The starting design was a 64-residue, three-helix minibinder set against a largely hydrophobic helix and the adjoining loops of a bacterial flavodoxin-like domain-containing protein. All structures and effects described here were predicted by a structural model and, though plausible, have not been verified by measurement.

Target sequence: MNVLIAYYSNEGSTAKVAEGLAQATGGTIRQLVDKRTAGPGSIVAALLGLGTRLVGPDYDVSGRDVVVLITPVWAGSPTPAINTFIARAPLRDKRVFFVSVGISPTNPRAIARLERRLKGRGALVVGHQEVLGRRPKMSDPAKGKESQGPTQPDLTDEQLVASGTALAGTLETALASLVNEAWS

Starting design: QSSWERLVYRFLRYFGLDEDEYEEAVREKGPNDVELAEKLYKIAKMLGDEDFAEEFRRFLERRR

Predicted starting complex, target first:
Amino acid sequence: MNVLIAYYSNEGSTAKVAEGLAQATGGTIRQLVDKRTAGPGSIVAALLGLGTRLVGPDYDVSGRDVVVLITPVWAGSPTPAINTFIARAPLRDKRVFFVSVGISPTNPRAIARLERRLKGRGALVVGHQEVLGRRPKMSDPAKGKESQGPTQPDLTDEQLVASGTALAGTLETALASLVNEAWS
Amino acid sequence: QSSWERLVYRFLRYFGLDEDEYEEAVREKGPNDVELAEKLYKIAKMLGDEDFAEEFRRFLERRR
């Protein structure tokens, strides 16, 4: 199976998840590099559903059996880099699985936005998974202050890689379900 | 250039977004300035920018 893993990562959690998935699937990693340094403007762009300029992007998905998109969740939204990839890559009739990496176990707004955008591009969304990541370094203290009390220790690199490795099974199950439906 | 367009542009520029993001924001929302103003109000409140939040609130009040 030819897996392409396209991801954006600012603080490193998403990169570790992508690494684990690539190790388990033999998939190709394609990091999206945002030309804009992450900051409050990045949050504004994410909330408005805007894209960004990418550094040296590669939008080619030809020959891939599935494209996996992995994004942090910023204020309940996907990131601008992922928005640009969805807008520019030729995703019509491409199988897509997407992954959110956030501080909450569920990210319903981000999931809904990703699914809507992918379907609007003609992609065949085969499934999704929500994964926990570390708290973002660019947290805005004015937005409710991170230190409202004791916090749990952050996830280790090893835990994040393991989350990515576990996604391979979830992806295989999603793809196997499509094959069974086609033969029914 | 209307005072509304100047406000949106000032807000986006204040947060480091440029002409491309301004054009994308306007295009995505279409002609419904009220919907965009509601979004920008919520964003300004979330970021704790009470000056911009007040400007968007005043725009919304005039449209009611």

Binder Phe15, in helix 1, rested on target Pro40 and Val44, and binder Leu17, in the following loop, on target Arg36, Gly41 and Val44. In binder helix 2, Asp20 and Glu21 formed salt bridges with target Arg53 and Arg36, respectively. Binder Glu21, Glu24 and Ala25 surrounded target Leu50, with Glu24 also hydrogen-bonded to the backbone of target Gly51. From binder helix 3, Leu40, Ile43 and Met46 together covered target Leu47 and Leu48.

## Step 1: Leu12 to Val

Mutating Leu12 to Val in binder helix 1 greatly reduced predicted binding. The leucine had only grazed target Val44 and Leu48, yet the variant could not be placed reliably on the target. Leu12 may have supported the binder's own fold, which a shorter, β-branched residue would do less well.

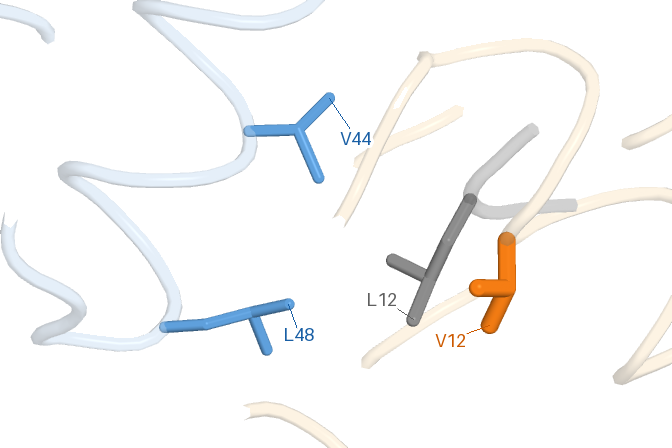
Binder Leu12 to Val, with the old side chain in gray, the new one in orange, and target Val44 and Leu48 in blue. The close-ups each come from a single predicted structure, whose polar contacts are dashed; a bond that most other predictions lack is treated as absent in the text.

## Step 2: Leu17 to Tyr

Leu17 to Tyr, in the binder loop, gave a much poorer predicted binder. Leucine had fitted against target Arg36, Gly41 and Val44, whereas tyrosine yielded no dependable binding geometry. Its rigid ring was possibly too bulky for this site.

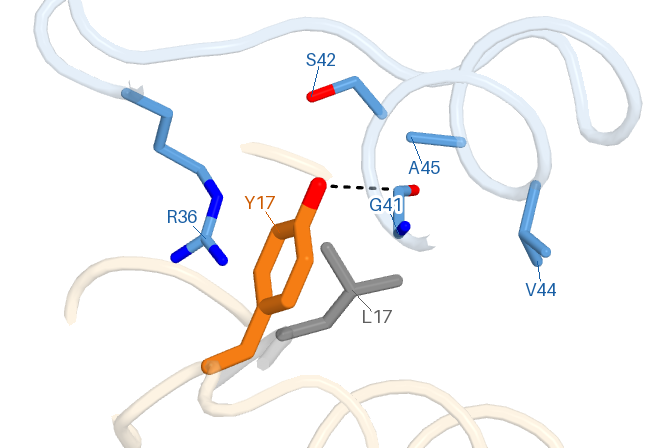
Binder Leu17 to Tyr, with target Arg36, Gly41, Val44 and Ala45.

## Step 3: Phe11 to Asn

In binder helix 1, Phe11 to Asn was predicted to be highly deleterious. The ring had made only marginal contact with target Val44, which does not explain why the binder's placement became uncertain. A small polar residue may have left a gap in the binder's core.

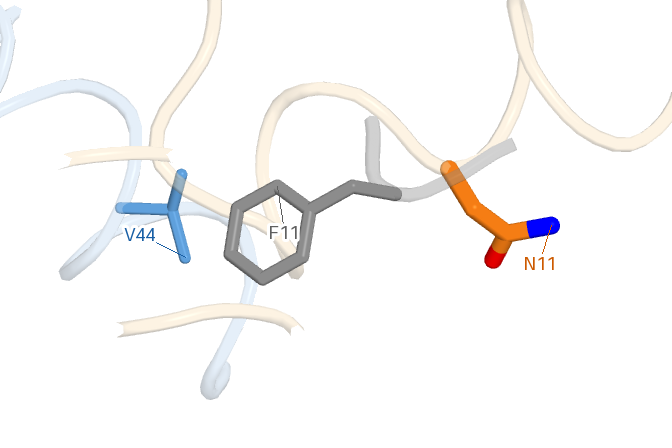
Binder Phe11 to Asn, superimposed on the parent's pose, near target Val44.

## Step 4: Leu47 to Asp

Predicted binding was reduced by Leu47 to Asp in binder helix 3. The leucine had brushed target Val44 and Lys143, but aspartate kept no consistent contact. Binder Met46 also lost its packing against target Leu47, although binder Gly16 gained a backbone hydrogen bond to target Arg36. A charge was probably ill suited to this nonpolar surface.

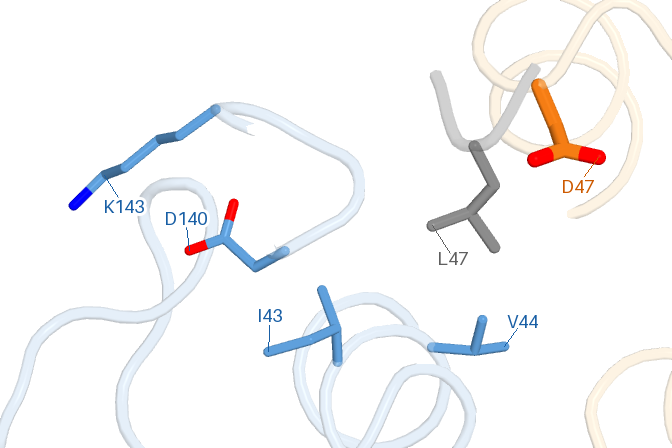
Binder Leu47 to Asp, with target Ile43, Val44, Asp140 and Lys143.

## Step 5: Met46 to Gln

Met46 to Gln, also in binder helix 3, was predicted to be neutral. Methionine had lain against target Leu47, while glutamine only skimmed that residue and target Ala75, suggesting that this packing contributed little. The starting design remained the parent sequence.

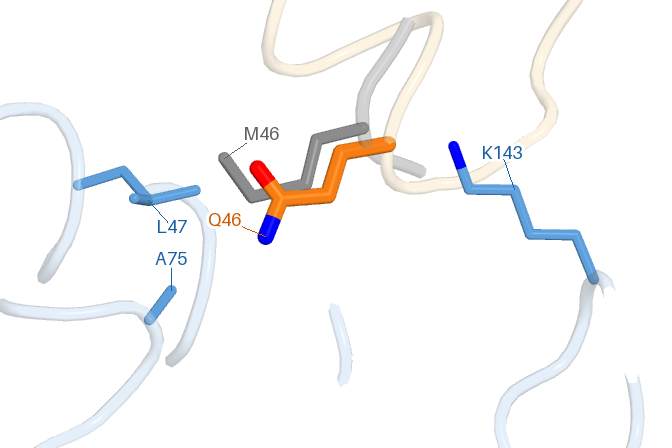
Binder Met46 to Gln, with target Leu47, Ala75 and Lys143.

## Step 6: Leu47 to Met

Mutating binder Leu47 to Met improved predicted binding, and the variant became the parent sequence. In place of leucine's glancing contacts, methionine settled onto target Pro40 and Val44, probably because its flexible, nonpolar chain reached farther. The backbone hydrogen bond from binder Gly16 to target Arg36 appeared again, but it had also accompanied aspartate and so was unlikely to suffice alone.

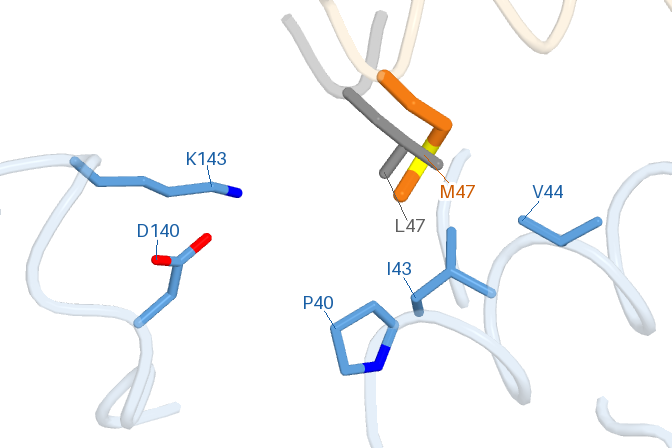
Binder Leu47 to Met, with target Pro40, Ile43, Val44 and Lys143.

## Step 7: Glu24 to Ala

Glu24 to Ala, in binder helix 2, was predicted to be severely damaging. Glutamate had both leaned on target Leu50 and hydrogen-bonded to the backbone of target Gly51. Alanine lacks the reach and the carboxylate, which may explain why no well-defined complex emerged.

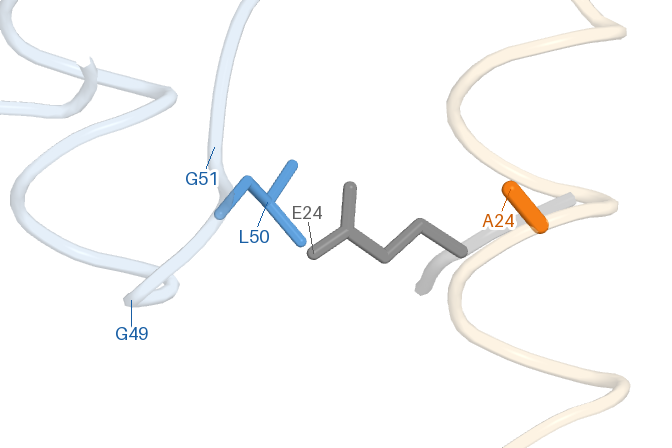
Binder Glu24 to Ala, superimposed on the parent's pose, with target Gly49, Leu50 and Gly51.

## Step 8: Ala25 to Val

At the next binder position, Ala25 to Val was predicted to be beneficial and was carried forward with Met47. In the parent sequence, alanine had scarcely reached target Leu50, whereas valine packed against it. The two added methyl groups probably buried more of this loop leucine.

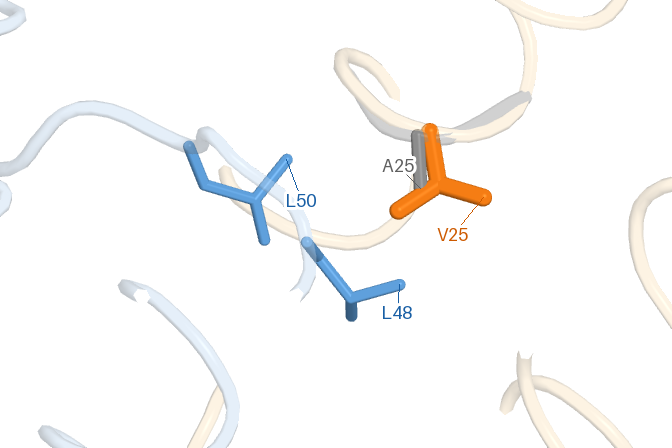
Binder Ala25 to Val, with target Leu48 and Leu50.

## Step 9: Leu17 to Phe

The binder loop mutation Leu17 to Phe produced a poorer predicted binder. Leucine had contacted target Arg36, Gly41, Val44 and Ala45, and the ring traded the first two for target Leu48 and Leu50. Binder Phe15 gained contact with target Gly41, but binder Glu21 and Leu40 lost their packing on target Leu50 and Leu48, and binder Glu24 lost its hydrogen bond. As with tyrosine, an aromatic ring seemed to crowd the site.

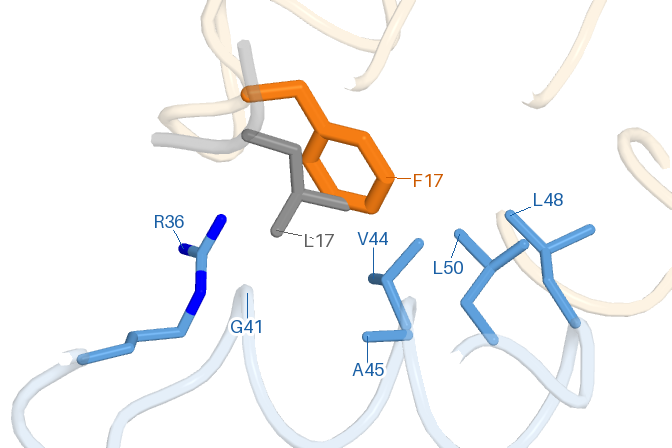
Binder Leu17 to Phe, with target Arg36, Gly41, Val44, Ala45, Leu48 and Leu50.

## Step 10: Met47 to Trp

Changing binder Met47 to Trp reduced predicted binding. Tryptophan kept methionine's contacts, by then with target Pro40, Ile43 and Val44, and added target Leu47, but binder Leu17 lost contact with target Ala45. The large indole may have disturbed the neighbouring fit despite touching more of the target.

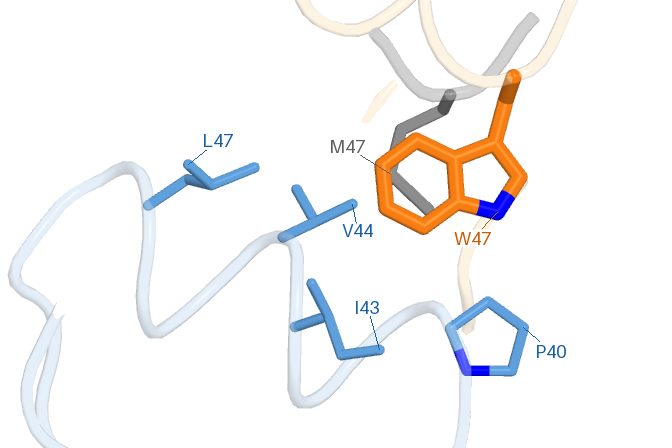
Binder Met47 to Trp, with target Pro40, Ile43, Val44 and Leu47.

## Step 11: Phe11 to Ile

With binder Phe11 mutated to Ile, predicted binding was sharply reduced. Although phenylalanine had only grazed target Val44, the variant had no reliable placement. Together with the asparagine result, this suggested that the ring's size or shape mattered beyond its hydrophobicity.

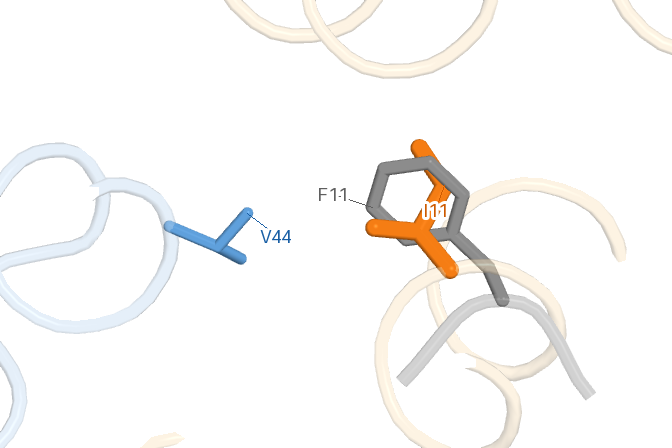
Binder Phe11 to Ile, near target Val44.

## Step 12: Glu24 to Tyr

Binder Glu24 to Tyr was predicted to be strongly deleterious. Tyrosine still lay against target Leu50 but made no hydrogen bond to target Gly51, and binder Leu17 lost contact with target Ala45. Packing alone apparently could not replace the carboxylate.

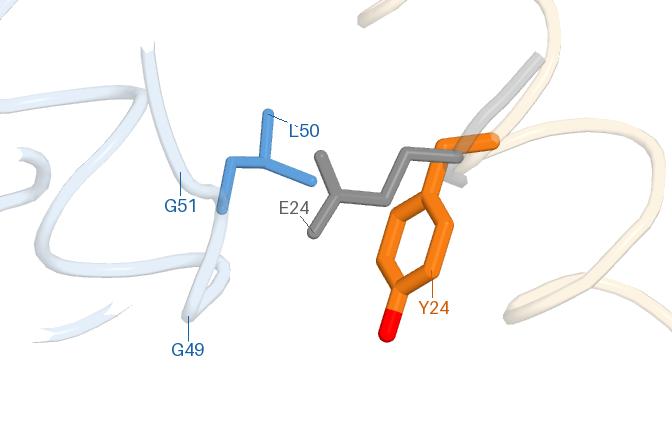
Binder Glu24 to Tyr, with target Gly49, Leu50 and Gly51.

## Step 13: Glu24 to Leu

Mutating binder Glu24 to Leu gave a far poorer predicted binder. Contact with target Leu50 persisted, but the hydrogen bond disappeared, the binder shifted, and its Leu17 no longer met target Ala45. All three replacements of Glu24 thus pointed to the bond with target Gly51 as a likely anchor.

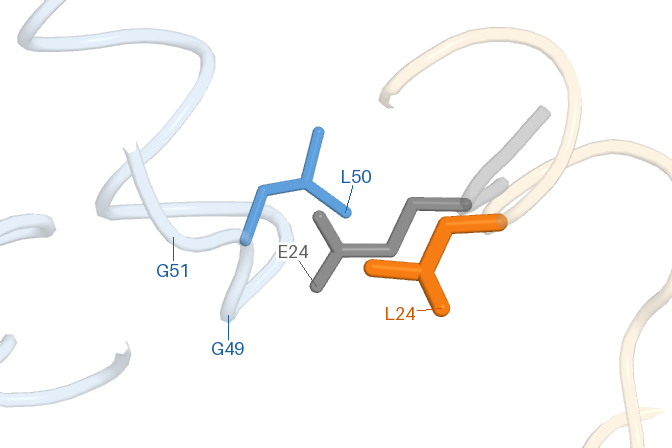
Binder Leu in place of Glu24, with target Gly49, Leu50 and Gly51.

## Step 14: Gly16 to Tyr

In the binder loop, Gly16 to Tyr was predicted to be very damaging. Glycine had no persistent target contact in the parent sequence, and the variant could not be positioned with confidence, so contacts offered no explanation. The turn may have needed glycine's backbone freedom or lacked room for a ring.

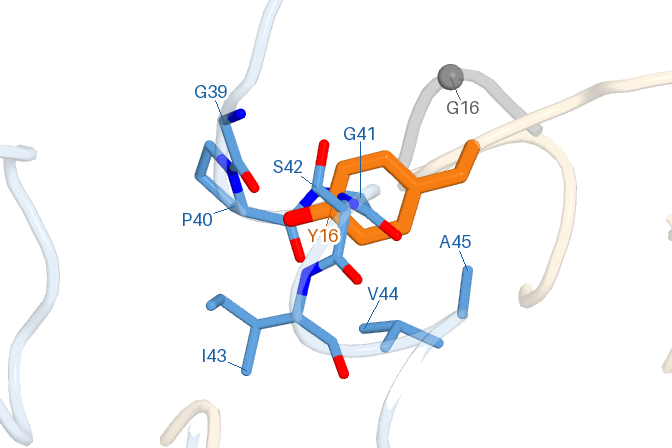
Binder Gly16 to Tyr, superimposed on the parent's pose, with target Gly39 through Ala45.

## Step 15: Glu28 to Gln

Glu28 to Gln, in binder helix 2, was predicted to be advantageous and was retained. Glutamate had lightly touched target Leu48, and glutamine added equally faint contacts with target Gly49 and Leu50. These hardly explained the gain, though a neutral amide may be easier to accommodate beside nonpolar residues.

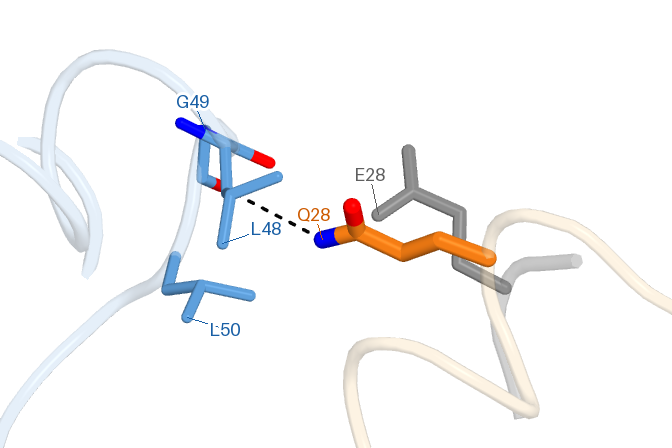
Binder Glu28 to Gln, with target Leu48, Gly49 and Leu50.

## The resulting design

The best design combined Ala25 to Val, Glu28 to Gln and Leu47 to Met. It was a far better predicted binder than the starting design, with a confidently modelled interface.

Final sequence: QSSWERLVYRFLRYFGLDEDEYEEVVRQKGPNDVELAEKLYKIAKMMGDEDFAEEFRRFLERRR

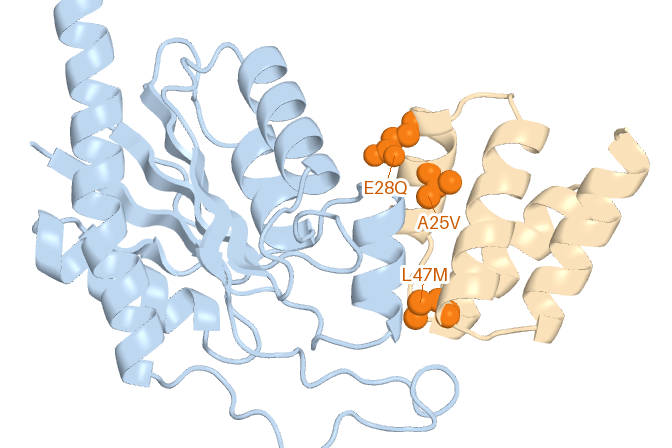
The final complex, with the target in pale blue, the binder in pale orange and the mutated side chains as orange spheres.

The predictions favored a binder that covered target Pro40, Ile43, Val44, Leu47, Leu48 and Leu50 with nonpolar side chains. Binder Phe15, Leu17, Val25, Leu40, Ile43 and Met47 supplied most of this surface, while Met46 could be exchanged for glutamine. Around it, binder Asp20 and Glu21 paired with target Arg53 and Arg36, and binder Glu24 bonded to the backbone of target Gly51. Binder Lys39 bonded to the backbone of target Leu47, although it lay near the like charge of target Arg113.

On the binder, the predictions preferred glutamate at 24, leucine at 17, valine over alanine at 25, a neutral amide at 28 and a flexible hydrophobic chain at 47. They argued against aromatic rings at 17, aspartate or tryptophan at 47, and replacing Phe11, Leu12 or Gly16, which made little contact with the target but may have maintained the binder's shape.